# Shaping a nanobody against a RelE/ParE family toxin

A surface that mixes hydrocarbon with charge poses a chemical problem: a binder must cover the nonpolar patches without depriving nearby charged groups of water or a partner. The target here, a type II toxin-antitoxin system RelE/ParE family toxin from Rhodobacterales, has such a site, with leucines and isoleucines lying among arginines and glutamates on its helices and an adjoining strand. All structures and binding effects below are computed, not measured.

Target sequence: MKLHLKPRARADLLAIRAWGEDTWGPQRSREFLEGLIEAIERLLEFPHLGRARPAFFPGLRSIRYRGYVIFYIPEADRIEVIAVLHERRNQAALDFASRVEES

Starting nanobody: QVQLVEYGGGSVQAGGYLRLSCVASGSTSFIESMGWYRQAPGKERELVASISNDGSTKYADSVKGRFTISRDNAKNTVYLQMNSLKPEDTAVYYCAATLIWLPGEKYWGQGTQVTVSS

Predicted starting complex, target first:
Amino acid sequence: MKLHLKPRARADLLAIRAWGEDTWGPQRSREFLEGLIEAIERLLEFPHLGRARPAFFPGLRSIRYRGYVIFYIPEADRIEVIAVLHERRNQAALDFASRVEES
Amino acid sequence: QVQLVEYGGGSVQAGGYLRLSCVASGSTSFIESMGWYRQAPGKERELVASISNDGSTKYADSVKGRFTISRDNAKNTVYLQMNSLKPEDTAVYYCAATLIWLPGEKYWGQGTQVTVSS
């Protein structure tokens, strides 16, 4: 079982890092990201840990980490990470289909 | 944390070949790129070759056409095929990796000696 980050999910992580560096400084931002990454990696062991989110996209699931929501799709051989969004963001406005279609 | 271990160093005559391998372990799911650096005595560590997640490669001018970097994603392993070796290639070769969320920070292996005698 492998992780694959869709391009915009990768961009989401980099944006969270940059925001945390501006807000908390580099050390605390790194620590926050390490915890977030560990939460994502837990999906390799427990692919169906998250809540089903079919209203957003068929097969989409989510887990939470400290004010963020990690959206993913478990596949037979991998976990596809689709988005990592702050919980206050309007998630219904996000184009999950467009993100899923990215390579 | 990511750990990197190099294999395949050794001694060879000029014109010979070696294949280095680097096995990554730990939190490898977020590796952005892996590559090889080398350091000869009294010189600074220099990039030899790197390979990114998307498969794109980069080579130092001094090794183009002679060295080939490749990756086995299933094994988290990167290889350096070193052909037409020259005495100038003598150095300690280090594997390096970068993580997606830590741009500008590298993780290093312990290094493996490559010695090319004339």
């Amino acid at each position: 079982m492998k992780l694959h980050l869709k391009p915009r999910a990768r961009a989401d992580l980099l944006a969270i890092r940059a925001w945390g560096e501006d807000t908390w400084g580099p050390q605390r931002s790194r620590e926050f990201l390490e915890g977030l990454i560990e939460a994502i990696e837990r999906l390799l062991e427990f692919p169906h840990l998250g809540r089903a989110r079919p209203a957003f996209f068929p097969g989409l699931r989510s887990i939470r980490y400290r004010g963020y929501v990690i959206f993913y799709i478990p596949e037979a051989d991998r976990i596809e990470v689709i988005a990592v969004l702050h919980e206050r963001r309007n998630q219904a406005a996000l184009d999950f289909a467009s993100r899923v279609e990215e390579s | 944390q990511v750990q990197l271990v190099e294999y395949g160093g050794g001694s060879v005559q000029a014109g010979g070949y070696l294949r280095l391998s680097c096995v990554a372990s730990g939190s490898t799911s977020f590796i952005e790129s892996m590559g090889w650096y080398r350091q000869a005595p009294g010189k600074e560590r220099e990039l030899v070759a790197s390979i990114s997640n998307d498969g794109s490669t980069k080579y130092a001018d001094s090794v183009k056409g002679r060295f080939t970097i490749s990756r086995d994603n299933a094994k988290n392993t990167v290889y350096l095929q070193m052909n037409s070796l020259k005495p100038e290639d003598t150095a300690v070769y280090y594997c390096a990796a970068t993580l997606i969320w830590l741009p500008g920070e590298k993780y290093w292996g312990q290094g493996t000696q490559v010695t090319v005698s004339s």

Numbering runs sequentially along each chain, without an antibody numbering scheme. At the start, the binder's CDR1 loop lies against target Leu3, Leu5, Ile37, Ile40 and Glu41 and forms a salt bridge with Arg10. Its CDR3 loop meets target Arg10, Arg17, Arg30, Leu33, Glu34 and Ile37. Every swap is made in the binder, and each design is compared with the baseline, the best design up to that point.

## Design 1: phenylalanine 30 to asparagine, tyrosine 107 to phenylalanine

Consider swapping phenylalanine 30 to asparagine and tyrosine 107 to phenylalanine. Predicted affinity is lowered, and the baseline stays. No reliable bound structure emerges. In CDR1, Phe30 covers target Leu3, Leu5, Ile37, Ile40 and Glu41, whereas Tyr107 in CDR3 makes no lasting contact. A small polar amide on that largely nonpolar patch is the likelier cause, although the swaps are not separated.

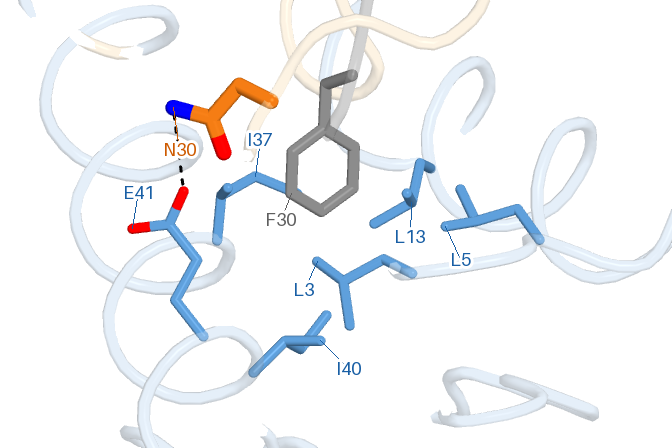
Phenylalanine 30 to asparagine near target Leu3, Leu5, Leu13, Ile37, Ile40 and Glu41, with the old side chain gray, the new one orange and target residues blue. Here and below, any dashes link polar atoms that lie close in one sampled model; the description keeps to bonds found in a majority of the models.

## Design 2: asparagine 53 to serine

Should the binder carry asparagine 53 to serine, its affinity is expected to hold roughly steady. Neither side chain keeps a contact with the target from this CDR2 position, so there is apparently little to gain or lose. The baseline retains Asn53.

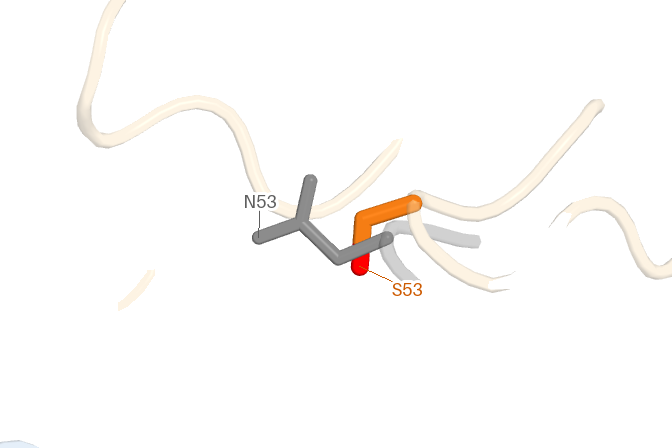
Asparagine 53 to serine, with no target residue close enough to draw.

## Design 3: serine 27 to aspartate, glutamate 105 to arginine

If the binder takes on serine 27 to aspartate and glutamate 105 to arginine, its predicted engagement is impaired, and both swaps are dropped. The new binder cannot be placed with confidence. Ser27 in CDR1 grazes target Glu41, and Glu105 in CDR3 forms a salt bridge with target Arg30. Each swap would bring like charges together, so either may be responsible.

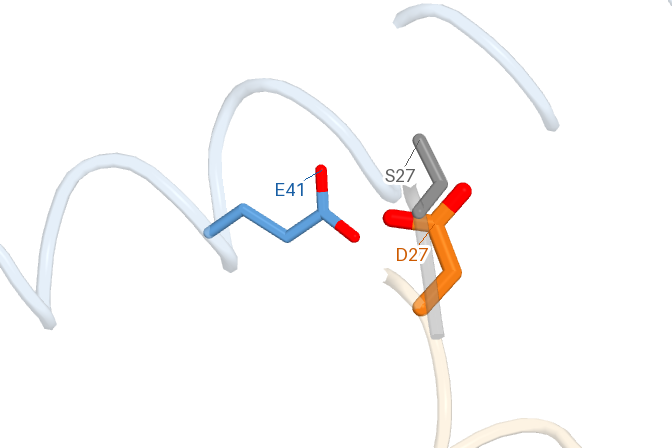
Serine 27 to aspartate beside target Glu41.

## Design 4: leucine 102 to histidine

Consider leucine 102 to histidine, in CDR3. Predicted affinity is raised, and this design becomes the baseline. Leucine only rests against target Arg30, while histidine keeps that contact and adds a hydrogen bond, plausibly a better match for a charged neighbor.

The whole binder also shifts. Its Ser29 gains a hydrogen bond to the backbone of target Leu3, and the backbones of Ser29 and Ile31 bond to target Arg10. Meanwhile, Phe30 loses target Ile40 and Ile100 loses target Arg10. Some of the benefit may therefore arise far from the swap.

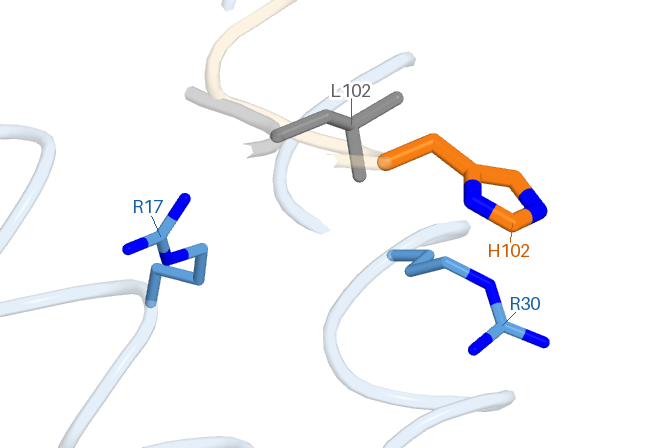
Leucine 102 to histidine near target Arg17 and Arg30.

## Design 5: isoleucine 31 to leucine, glutamate 32 to aspartate

Should the binder carry isoleucine 31 to leucine and glutamate 32 to aspartate, its affinity is predicted to fall. Leu31 preserves the backbone hydrogen bond to target Arg10. In the shifted baseline, however, Glu32 forms a salt bridge with target Arg17, which aspartate, one carbon shorter, scarcely reaches. Binder Ile100 also loses target Ile37. The missing bridge is a reasonable but unisolated explanation, and neither CDR1 swap is kept.

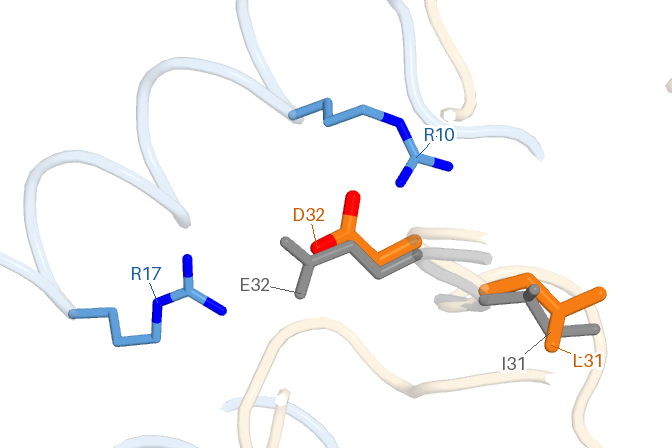
Isoleucine 31 to leucine and glutamate 32 to aspartate near target Arg10 and Arg17.

## Design 6: phenylalanine 30 to tyrosine, asparagine 53 to glutamine

If the binder takes on phenylalanine 30 to tyrosine and asparagine 53 to glutamine, its modelled engagement weakens, leaving the baseline in place. Gln53 lies against target Arg10, as Asn53 now does. Tyr30 retains target Leu3, Leu5 and Ile37 but gives up Leu13 and Glu41.

Nearby, binder Ser29 moves its hydrogen bond from the backbone of target Leu3 to that of Leu5. Binder Ser27 loses a bond to target Glu41, and Ile100 loses target Ile37. The added hydroxyl may unseat the ring, though a contribution from Gln53 cannot be excluded.

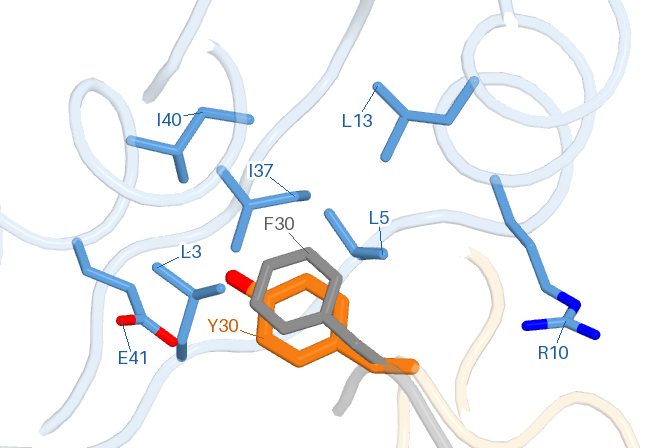
Phenylalanine 30 to tyrosine among target Leu3, Leu5, Arg10, Leu13, Ile37, Ile40 and Glu41.

## Design 7: histidine 102 to tryptophan

Consider histidine 102 to tryptophan. Predicted affinity is sharply lowered, so His102 stays. Histidine touches and hydrogen bonds to target Arg30, but tryptophan yields no dependable complex to inspect. Its broad, rigid, mostly nonpolar ring system may fit poorly at this charged spot.

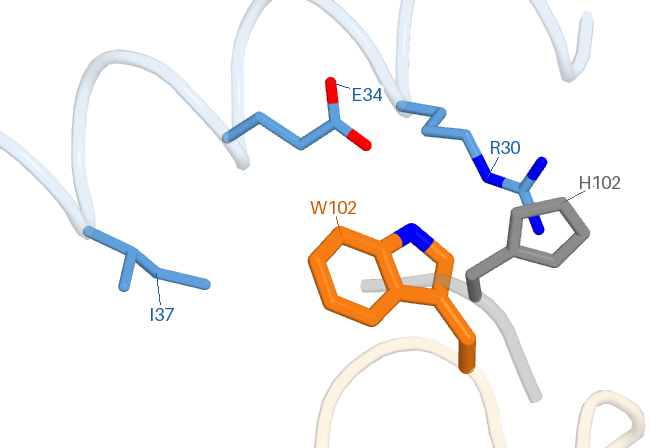
Histidine 102 to tryptophan near target Arg30, Glu34 and Ile37.

## Design 8: serine 29 to isoleucine, isoleucine 31 to leucine

Should the binder carry serine 29 to isoleucine and isoleucine 31 to leucine, its affinity is expected to fall steeply. The binding arrangement becomes uncertain, and the baseline stands. Ser29 sits against target Leu3 and bonds to its backbone, while the backbones of both binder residues bond to target Arg10. Branched isoleucine lacks the hydroxyl and could crowd this stretch, but Leu31 may share the blame.

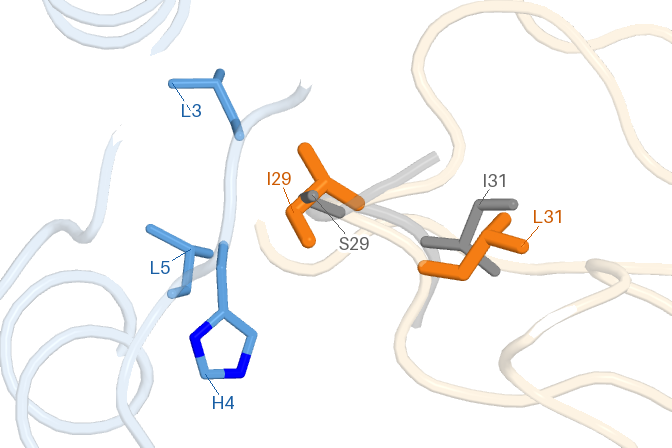
Serine 29 to isoleucine and isoleucine 31 to leucine beside target Leu3, His4 and Leu5.

## Design 9: serine 29 to arginine

If the binder takes on serine 29 to arginine, its predicted engagement is severely impaired, and the swap is discarded. Serine nestles against the strand at target Leu3, whereas arginine gives no trustworthy placement. A long, positive side chain may be hard to accommodate there, with target Arg10 close by.

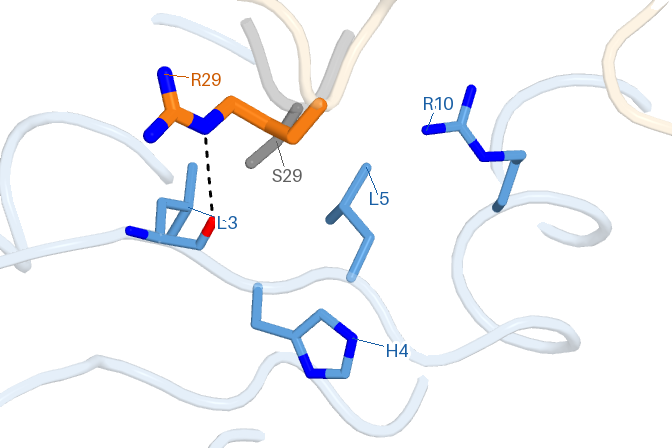
Serine 29 to arginine near target Leu3, His4, Leu5 and Arg10.

## Design 10: tryptophan 101 to serine

Consider tryptophan 101 to serine, in CDR3. Predicted affinity is greatly raised, and this design becomes the baseline. Tryptophan lies across target Leu33, Glu34 and Ile37, while serine touches only Leu33.

The gains appear elsewhere. Binder Phe30 recovers target Ile40, Ile100 trades target Ile37 for Arg10, and His102 gains a hydrogen bond to target Glu34. Removing the large ring seems to let the neighbors settle more favorably. A side chain can make contacts of its own and still hinder the interface as a whole.

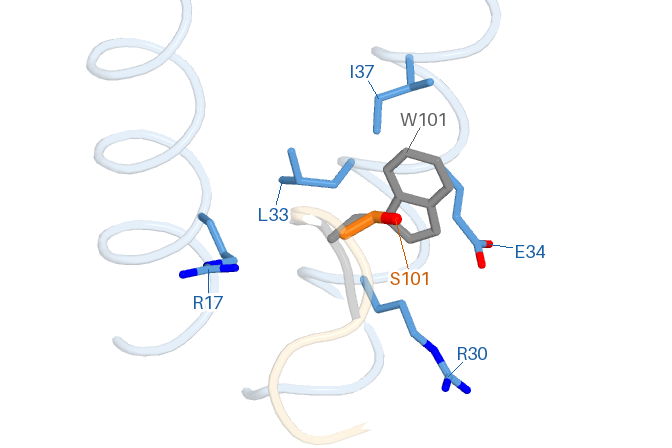
Tryptophan 101 to serine near target Arg17, Arg30, Leu33, Glu34 and Ile37.

## Design 11: proline 103 to glycine

Should the binder carry proline 103 to glycine, its predicted affinity stays about level. Proline rests on target Arg17, while glycine merely brushes Arg17 and Glu21. Neither that packing nor proline's stiffening of CDR3 appears essential. With no clear gain, the baseline keeps Pro103.

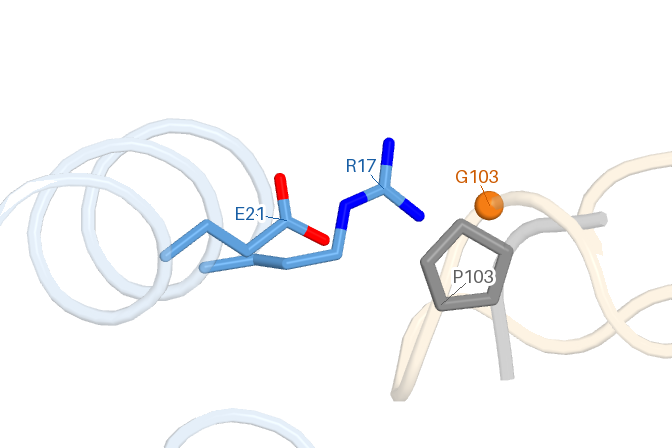
Proline 103 to glycine near target Arg17 and Glu21.

## Design 12: leucine 99 to threonine

If the binder takes on leucine 99 to threonine, its engagement is predicted to be largely preserved. Both side chains only skim target Arg17, so size and polarity probably matter little at this CDR3 position. Leu99 remains.

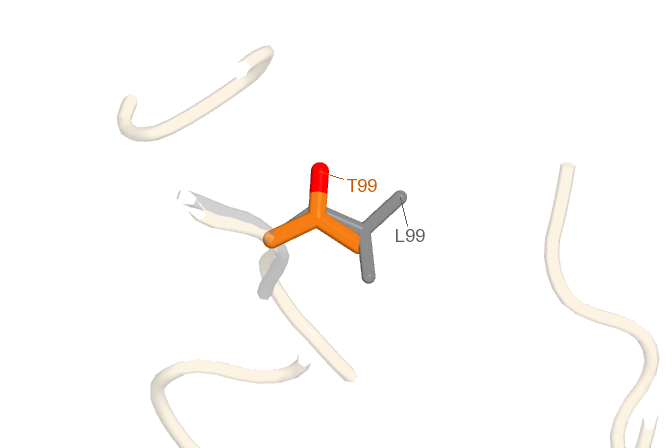
Leucine 99 to threonine, with no target residue near enough to show.

## Design 13: serine 29 to isoleucine, phenylalanine 30 to aspartate

Consider serine 29 to isoleucine with phenylalanine 30 to aspartate. Predicted affinity is lowered, and neither swap carries forward. Phe30 spans target Leu3, Leu5, Leu13, Ile37, Ile40 and Glu41, but Asp30 retains only Ile37. Ile29 loses serine's hydrogen bond to target Leu3, yet still touches it, keeps the backbone bond to Arg10 and reaches Ile37 and Ile40. Binder Ser101 gains target Glu34, and Ile100 loses target Arg10. Isoleucine may partly cover the patch that the ring vacates, though the separate effects are unknown.

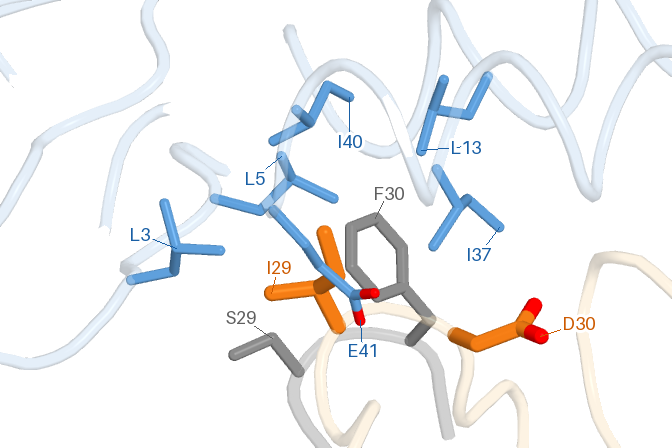
Serine 29 to isoleucine and phenylalanine 30 to aspartate near target Leu3, Leu5, Leu13, Ile37, Ile40 and Glu41.

## Design 14: serine 29 to arginine, with Ser101 present

Should the current baseline carry serine 29 to arginine, its affinity is predicted to fall sharply, so Ser29 stays. This time a complex can be modelled, and arginine keeps the packing and hydrogen bond at target Leu3 and the backbone bond to target Arg10. The contacts do not explain the loss, but arginine has now fared poorly on two baselines.

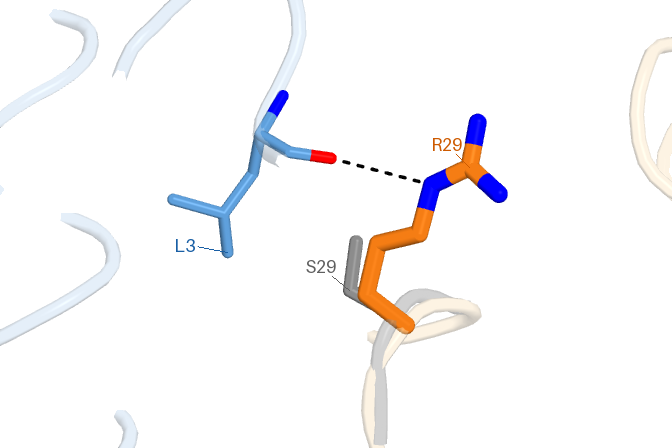
Serine 29 to arginine beside target Leu3.

## Design 15: phenylalanine 30 to methionine

If the binder takes on phenylalanine 30 to methionine, its predicted engagement is greatly impaired, and Phe30 is retained. Methionine holds target Leu5 and Ile37 but abandons Leu3, Leu13, Ile40 and Glu41. Binder Ser29 also stops packing against target Leu3, although Ser101 gains target Glu34. Nonpolar character alone seems insufficient, since a slender, flexible chain does not cover what the flat ring covers.

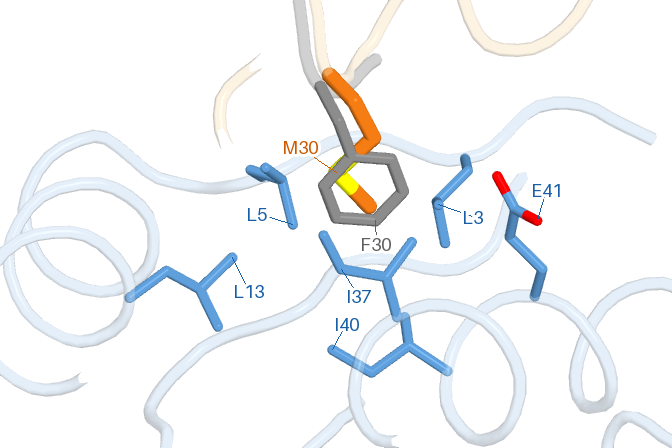
Phenylalanine 30 to methionine among target Leu3, Leu5, Leu13, Ile37, Ile40 and Glu41.

## Design 16: serine 29 to alanine, histidine 102 to arginine

Consider serine 29 to alanine with histidine 102 to arginine. Predicted affinity is raised, and both swaps enter the baseline. Ala29 gives up the hydrogen bond to target Leu3 but still lies against it and keeps the backbone bond to target Arg10. Arg102 replaces histidine's hydrogen bond to target Glu34 with a salt bridge and continues to touch target Arg30, despite their like charges. Binder Glu105, paired with that arginine, may soften the repulsion. The new bridge is a plausible source of the gain, but neither swap is tested alone.

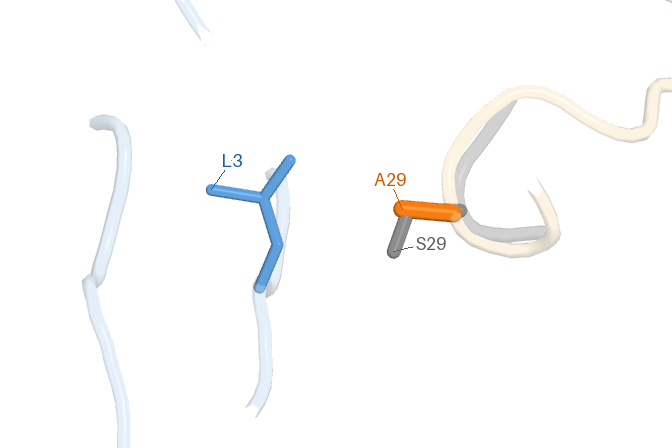
Serine 29 to alanine beside target Leu3.

## The resulting nanobody

Design 16 is the best overall, with a confidently modelled interface and a predicted affinity far above that of the start. It differs by three swaps: serine 29 to alanine, tryptophan 101 to serine and leucine 102 to arginine.

Final nanobody: QVQLVEYGGGSVQAGGYLRLSCVASGSTAFIESMGWYRQAPGKERELVASISNDGSTKYADSVKGRFTISRDNAKNTVYLQMNSLKPEDTAVYYCAATLISRPGEKYWGQGTQVTVSS

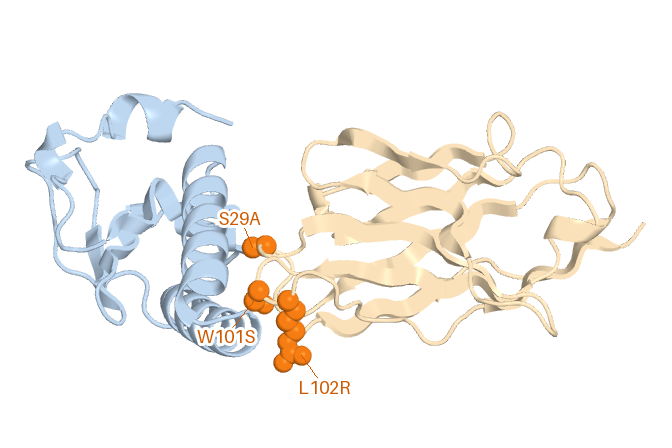
The whole final complex, with the target pale blue, the binder pale orange and side chains that differ from the start shown as orange spheres.

## What this target wants from a binder

The predictions favor phenylalanine at binder position 30, covering target Leu3, Leu5, Leu13, Ile37, Ile40 and Glu41. Methionine fares much worse, as a single swap, and every design with a polar replacement also loses ground. Position 29 appears to suit a small residue, alanine or serine, against target Leu3, with the backbones of residues 29 and 31 bonding to target Arg10.

In CDR3, the predictions favor a small serine at 101 and a polar residue at 102, histidine or arginine, within reach of target Arg30 and Glu34. Binder Ile100 lies against target Arg10, Leu13 and Leu14, while positions 99 and 103 tolerate the smaller residues tried.

Around this core, binder Glu32 pairs with target Arg17, Glu105 pairs with target Arg30, and Ser27 bonds to target Glu41. All three seem worth keeping, although they are altered only in paired swaps. The clearest choices to avoid, by these predictions, are arginine at 29, loss of the phenyl ring at 30, and tryptophan at 101 or 102.